# Variants of a minibinder against a tail fiber assembly protein

The target is a tail fiber assembly protein from Pseudomonadota.

Target sequence: MTQYQLTSENFVYRFRDGVRTTIPLVDPGPALPPNPDAIEYRAWLAAGGVPLPAELRPAAEIAAGLRGALAAEYRRRIQVIAAGYPLSERESWPVQTEEARALESDPAAATPWIDAAALARGLDRLVLADRIRAKDDAYRQVHGLLTGTRQRIEDQIDAAADDAAALSQIDVAAGWPQAPV

Starting minibinder sequence: SYNIMRFTVYAKDGNLLTIEMDKGSKIPTITSSDGKVTRIDEEELLAQVDKPDFIVQEQERSVVYIELEKMVKEM

In silico complex, binder last:
Amino acid sequence: MTQYQLTSENFVYRFRDGVRTTIPLVDPGPALPPNPDAIEYRAWLAAGGVPLPAELRPAAEIAAGLRGALAAEYRRRIQVIAAGYPLSERESWPVQTEEARALESDPAAATPWIDAAALARGLDRLVLADRIRAKDDAYRQVHGLLTGTRQRIEDQIDAAADDAAALSQIDVAAGWPQAPV
Amino acid sequence: SYNIMRFTVYAKDGNLLTIEMDKGSKIPTITSSDGKVTRIDEEELLAQVDKPDFIVQEQERSVVYIELEKMVKEM
Repeated sequence: MTQYQLTSENFVYRFRDGVRTTIPLVDPGPALPPNPDAIEYRAWLAAGGVPLPAELRPAAEIAAGLRGALAAEYRRRIQVIAAGYPLSERESWPVQTEEARALESDPAAATPWIDAAALARGLDRLVLADRIRAKDDAYRQVHGLLTGTRQRIEDQIDAAADDAAALSQIDVAAGWPQAPV
Repeated sequence: SYNIMRFTVYAKDGNLLTIEMDKGSKIPTITSSDGKVTRIDEEELLAQVDKPDFIVQEQERSVVYIELEKMVKEM
């Protein structure tokens, strides 16, 4: 016998043949068909099915899950913008940007890192400095957007406090900036 | 009652993944609709959810993280 149960999250449980199946109800995106299990669930509802109510969960448990998921979401997105930097290059990034920024106000600024890298790459020193500044500006902007998005969702979790119903409405995947194409 | 916990989510490549945990086994199995089967330690699977190359569609990642954490706790 097939039965469904609501949850406090954007998914439902199906119980069938000794298997509990978690069925996400989120839209997987415009290029993909709906989840086949979600289609079956919606057809079952349309046929007059009545799912079991969600289990009562302590607000603290819901909040802890949301914070864990949010932290994972943020770390993943931060790692995407850092993925093009080998660890050793990330260690030198403060020096590169410091030298490149110094050239904005003083064309005679000492830039030993940029001088060596420009020589090795066959680039003009000022061209490399421009590229370093542009890359740093783009990084700072995206990093600020990602951090602000995390903090907005943290504010939502904090504002929901110990209200389990309010916490259950928070989507930690919503409102993140899209990568520019 | 149930012995198997399962969930289905879309991969980035458009295949449907079934992530399955048997309460008698501590090694989750990921089955792709293209027939590929992967066995992965539950702790390692949780650690992969926040990696940039995690194979699940972006819209489903938070649901995956929340449910995986609950499933592991039920083991």

All structures and binding effects described here are computed predictions, and none has been measured.

1. T8E is predicted to diminish binding sharply, so the starting design remains the current lead. Thr8, in the binder's first strand, hydrogen-bonds to target Asn35 and Asp37. The mutant cannot be placed reliably on the target, but a longer, negatively charged side chain would plausibly be repelled by Asp37.

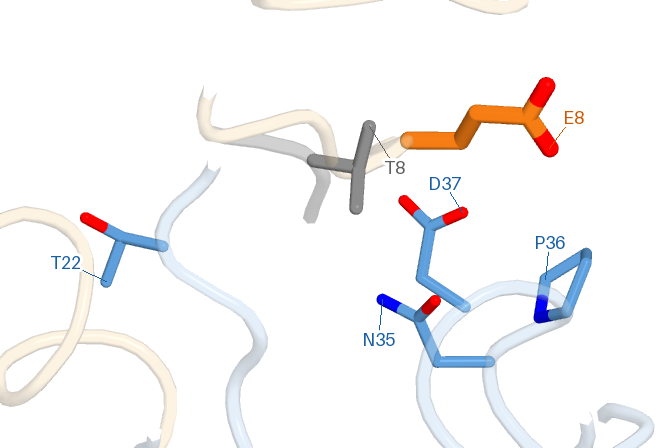
T8E overlaid on the earlier pose, with the old side chain gray, the new one orange, and target Thr22, Asn35, Pro36 and Asp37 blue. Dashes in these pictures mark polar contacts in a single prediction; the discussion ignores those that don't recur across predictions.

2. The E60Y mutant is expected to be a stronger binder and becomes the current lead. Glu60, in the binder's second helix, only grazes target Pro24, Val26 and Pro28. Tyr60 rests against all three and hydrogen-bonds to the Val26 backbone. An aromatic ring probably suits this nonpolar patch better than a carboxylate, enough to outweigh two hydrogen bonds lost at binder Thr8.

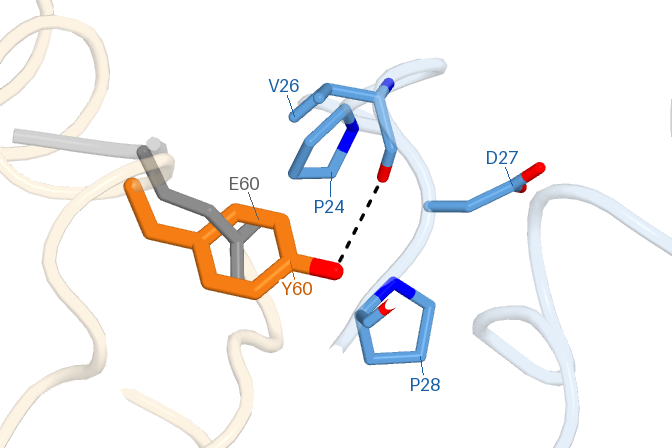
E60Y beside target Pro24, Val26, Asp27 and Pro28.

3. F7I/K70D is predicted to boost binding, and both edits are carried forward. In the binder's first strand, Ile7 meets target Thr22 as phenylalanine does. In its second helix, Lys70 pairs with target Glu9 and hydrogen-bonds to Tyr13 but lies near the positive Arg57, whereas Asp70 forms a salt bridge with target Arg20. Better charge matching may help, although neither edit is tested alone.

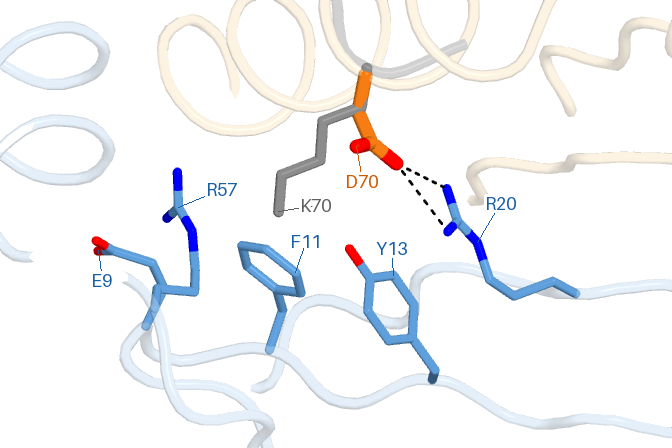
K70D with target Glu9, Tyr13, Arg20 and Arg57.

4. With R6W/D50L, the design is expected to be a much weaker binder, and the edits are dropped. Binder Arg6 lies against target Val19 and Thr21 while its backbone pairs with Arg20 and Thr22. Asp50, in a binder loop, forms a salt bridge with target Arg75. No dependable pose emerges for the mutant, so crowding by tryptophan and loss of the charge pair are only possible causes.

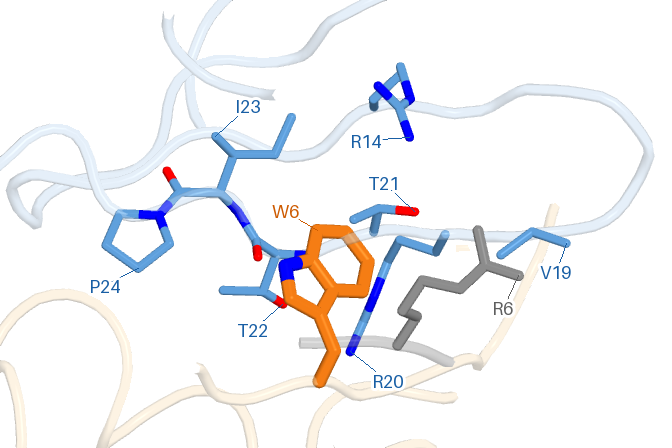
R6W overlaid on the earlier pose, near target Arg14 and Val19 through Pro24.

5. I4W/Y60V is predicted to diminish binding greatly and is not kept. Trp4, in the binder's first strand, preserves isoleucine's backbone bonds to target Gly18 and Arg20 and its contact with Val19. Binder Val60 still reaches target Pro24 but loses both the packing and the hydrogen bond at Val26. That loss is a likely contributor, though the bulk of tryptophan may also matter.

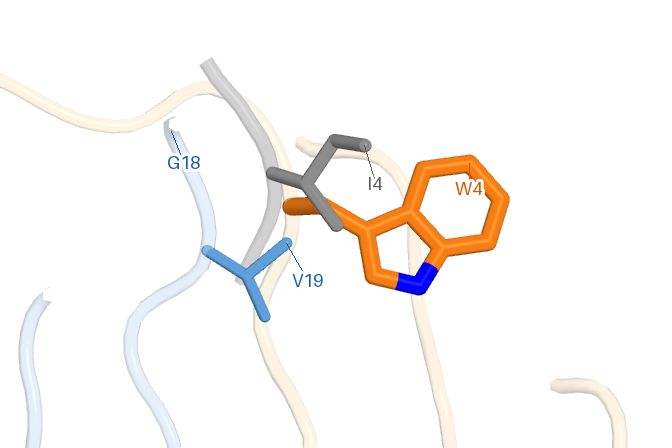
I4W next to target Gly18 and Val19.

6. I4V/D70L leaves predicted binding about the same, and the current lead stands. Binder Val4 makes the same contacts as isoleucine. Leu70 gives up the salt bridge to target Arg20 and only brushes Tyr13, but binder Glu74 now pairs with that arginine, which may compensate.

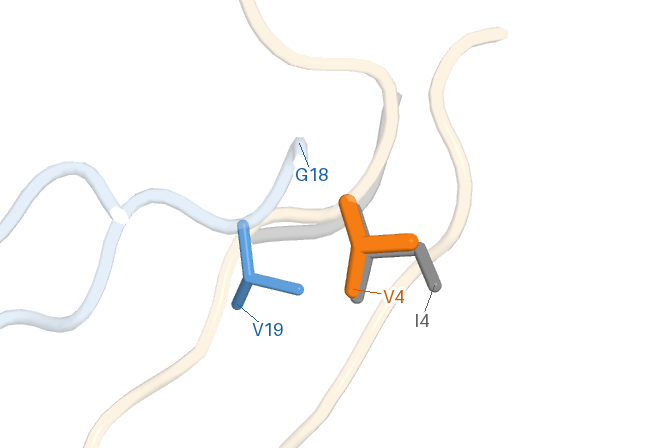
I4V next to target Gly18 and Val19.

7. A much weaker binder is expected from T8Y/Y10V, which is set aside. Binder Tyr8 keeps its backbone bonds but lacks threonine's side-chain hydrogen bonds to target Asn35 and Asp37. Further along the strand, Val10 loses tyrosine's contact with target Leu32 and its bond to the Pro33 backbone. Either edit could loosen the hold on this stretch of the target.

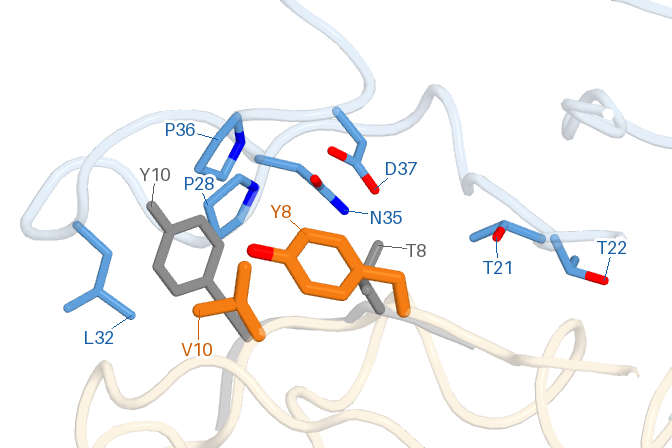
T8Y/Y10V among target Thr22, Pro28, Leu32, Asn35 and Asp37.

8. V63T/Y65K, both in the binder's second helix, is predicted to boost binding and joins the current lead. Thr63 sits against target Phe11 as valine does, and binder Ile66 gains contact with the same ring. Tyr65 touches target Gly68 and Ala69, while Lys65 finds no lasting partner. Since several hydrogen bonds also disappear elsewhere, the contacts do not readily explain the improvement.

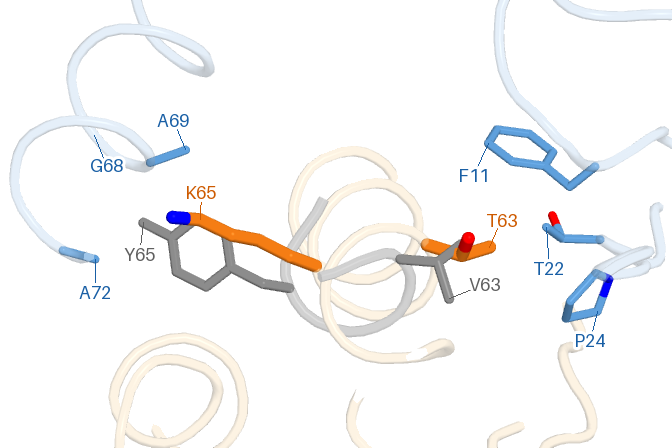
V63T/Y65K with target Phe11, Gly68, Ala69 and Ala72.

9. The I4N/I7Y mutant is expected to be a far weaker binder and is discarded. Binder Asn4 retains the backbone bonds but sets a polar amide against target Val19. Binder Ile7 touches both Thr22 and Pro24 of the target, whereas Tyr7 touches only Thr22, and the pose shifts. Compact nonpolar side chains may fit this strand pairing better, though the two effects cannot be separated.

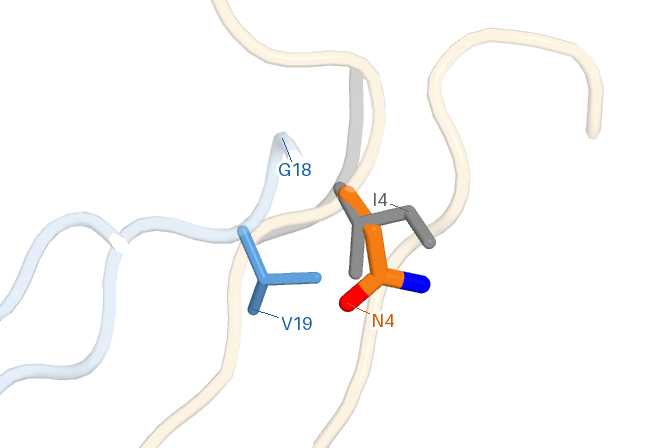
I4N near target Gly18 and Val19, with the earlier binder overlaid on the new pose.

10. R6E/Y60F is predicted to diminish binding markedly, leaving the current lead in place. Binder Glu6 keeps arginine's packing and backbone bonds, adds a hydrogen bond to target Thr21 and removes a like-charge approach to Arg14, all seemingly favorable. Binder Phe60 covers target Pro24, Val26 and Pro28 but has no hydroxyl for the Val26 backbone. That missing bond may matter, yet the contacts hardly account for so large a drop.

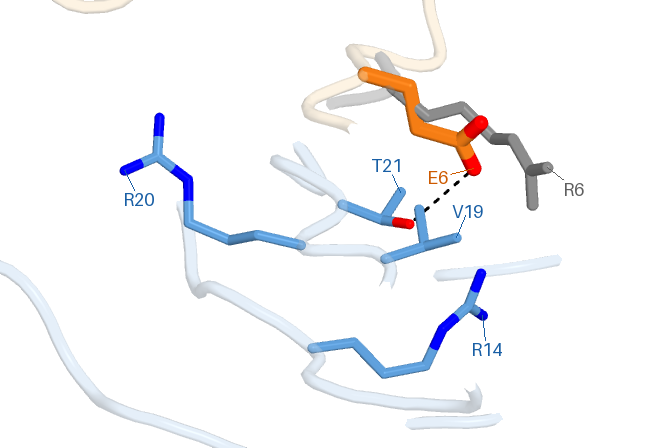
R6E beside target Arg14, Val19, Arg20 and Thr21.

11. Predicted binding is essentially unchanged by Q59R, which is not adopted. Gln59, in the binder's second helix, leans on target Val26. Arginine keeps that contact, reaches Pro28 and hydrogen-bonds to the backbones of Asp27 and Pro28. The cost of ordering a long, flexible side chain may cancel these additions.

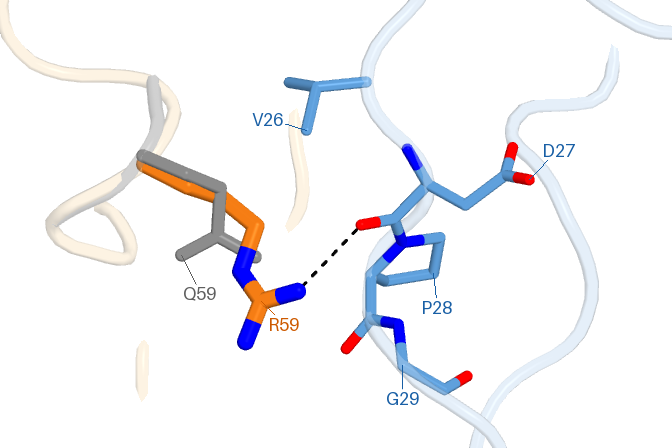
Q59R along target Val26, Asp27, Pro28 and Gly29.

12. V9L/Y10M is expected to give a weaker binder and is not retained. Binder position 9 only skims target Pro24 and Asn35 with either side chain. Met10 lies along target Pro28 and Pro33 through Asn35, but lacks tyrosine's contact with Leu32 and its bond to the Pro33 backbone. Binder Tyr60 also loses its bond to target Val26, so the new packing may be a poor exchange.

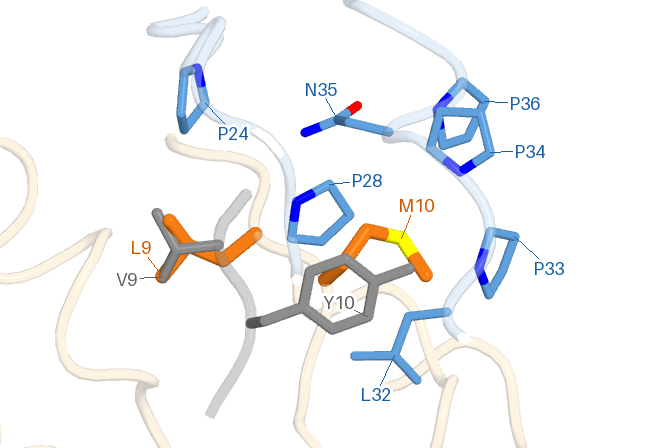
V9L/Y10M near target Pro24, Pro28 and Leu32 through Pro36.

13. Y2F has no appreciable effect on predicted binding, so tyrosine stays. In the binder's N-terminal loop, either ring nestles against target Phe15, Gly18, Val19 and Arg20, suggesting that the hydroxyl is dispensable here.

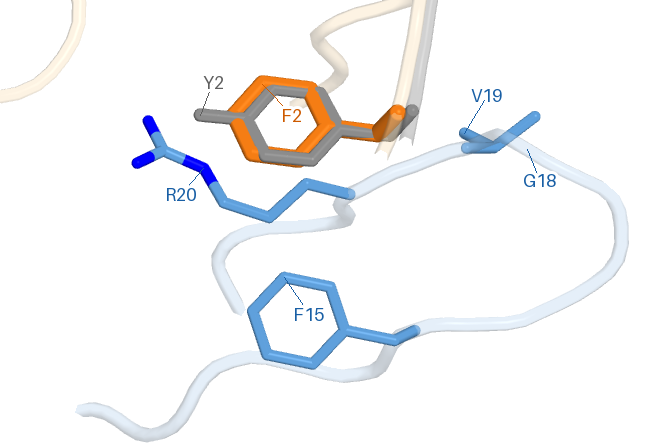
Y2F with target Phe15, Gly18, Val19 and Arg20.

14. Y2R/R6A is predicted to diminish binding and is rejected. Binder Arg2 abandons the ring's contacts and scarcely reaches target Gly18, whose backbone bond to binder Asn3 is also lost. Ala6 maintains the strand pairing and contact with target Thr21 but no longer reaches Val19. Both edits uncover that valine, which may contribute to the decline.

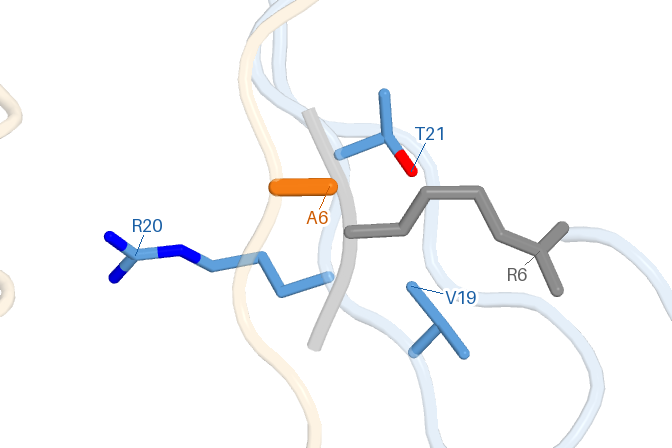
R6A beside target Val19, Arg20 and Thr21.

15. The Q59V mutant is expected to be a much weaker binder, and glutamine is retained. Both side chains touch target Val26, and hydrogen bonds are even gained elsewhere, so the contacts offer no explanation. One possibility is that β-branched valine suits this point in the binder's helix less well than glutamine or arginine.

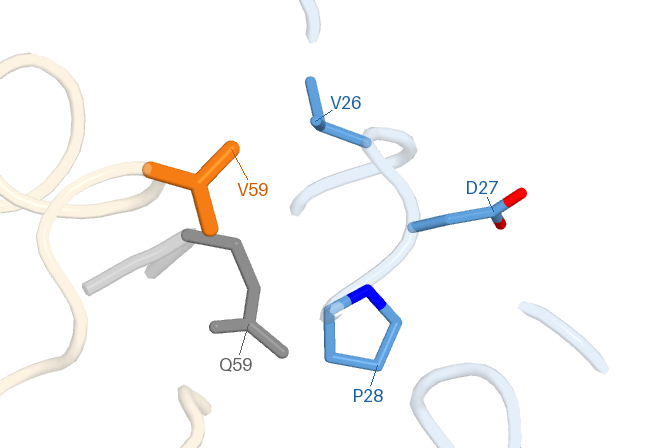
Q59V near target Val26, Asp27 and Pro28.

16. Q57Y/I66M is predicted to diminish binding, and neither edit is kept. In a binder loop, Tyr57 settles onto target Pro28 and Leu32, which glutamine hardly reaches. In the second helix, Met66 preserves isoleucine's contacts with target Glu9 and Phe11. Binder Tyr60, however, loses its hydrogen bond to target Val26, so the added packing may come at a neighbor's expense.

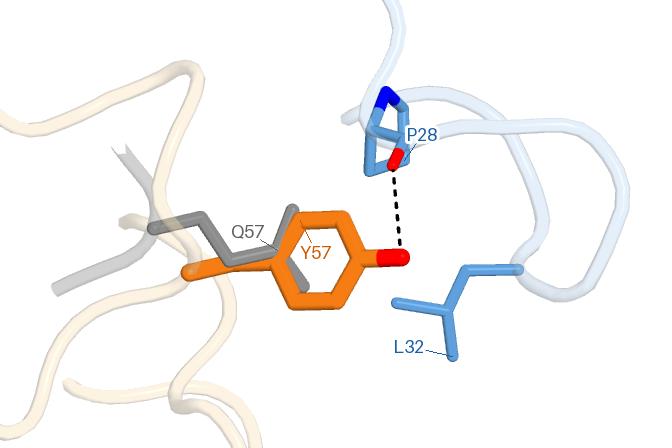
Q57Y with target Pro28 and Leu32.

17. A weaker binder is expected from V9T, so the current lead is unchanged. Binder Val9 makes only glancing contact with target Pro24 and Asn35, and Thr9 with Asn35 alone. This small difference does not explain the result, which might instead reflect packing within the binder.

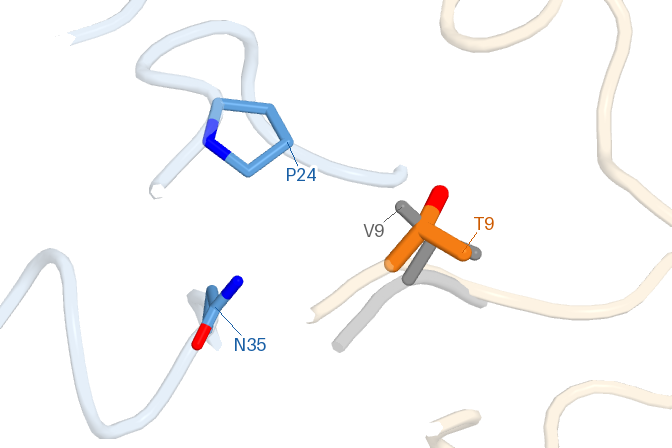
V9T near target Pro24 and Asn35.

The best design overall is mutant 8, which carries F7I/E60Y/V63T/Y65K/K70D and is expected to be a much stronger binder than the starting design.

Final sequence: SYNIMRITVYAKDGNLLTIEMDKGSKIPTITSSDGKVTRIDEEELLAQVDKPDFIVQEQYRSTVKIELEDMVKEM

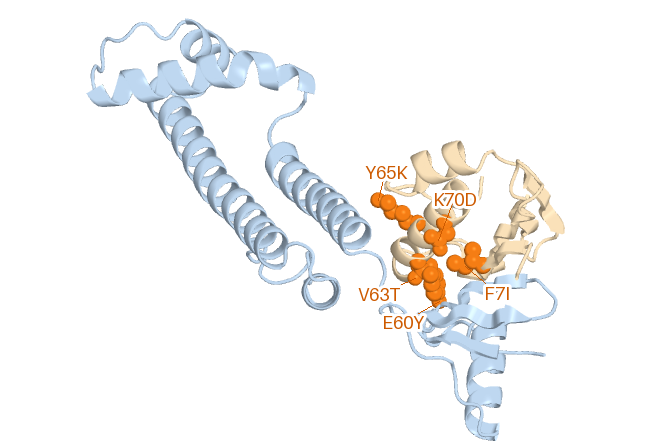
The final complex, with the target pale blue, the binder pale orange and side chains that differ from the start as orange spheres.

The predictions favor a binder strand that pairs, backbone to backbone, with target Gly18, Arg20 and Thr22. In and beside that strand, they favor an aromatic ring at binder position 2, compact nonpolar residues at 4 and 7, arginine at 6, threonine at 8 and valine at 9. Tyrosines at 10 and 60 both cover the target's proline-rich loop and hydrogen-bond to its backbone, with Tyr60 the only gain traced to a single edit. On the binder's helix, glutamine or arginine suits position 59, Thr63 and Ile66 cover target Phe11, and acidic residues at 67 and 70 pair with target Arg20.

The clearest things to avoid are glutamate at binder position 8, valine at 59 and threonine at 9. Paired edits also argue, less directly, against replacing Arg6, Tyr10 or Tyr60 in the binder, or adding bulk that may disturb the hydrogen bond from Tyr60 to target Val26.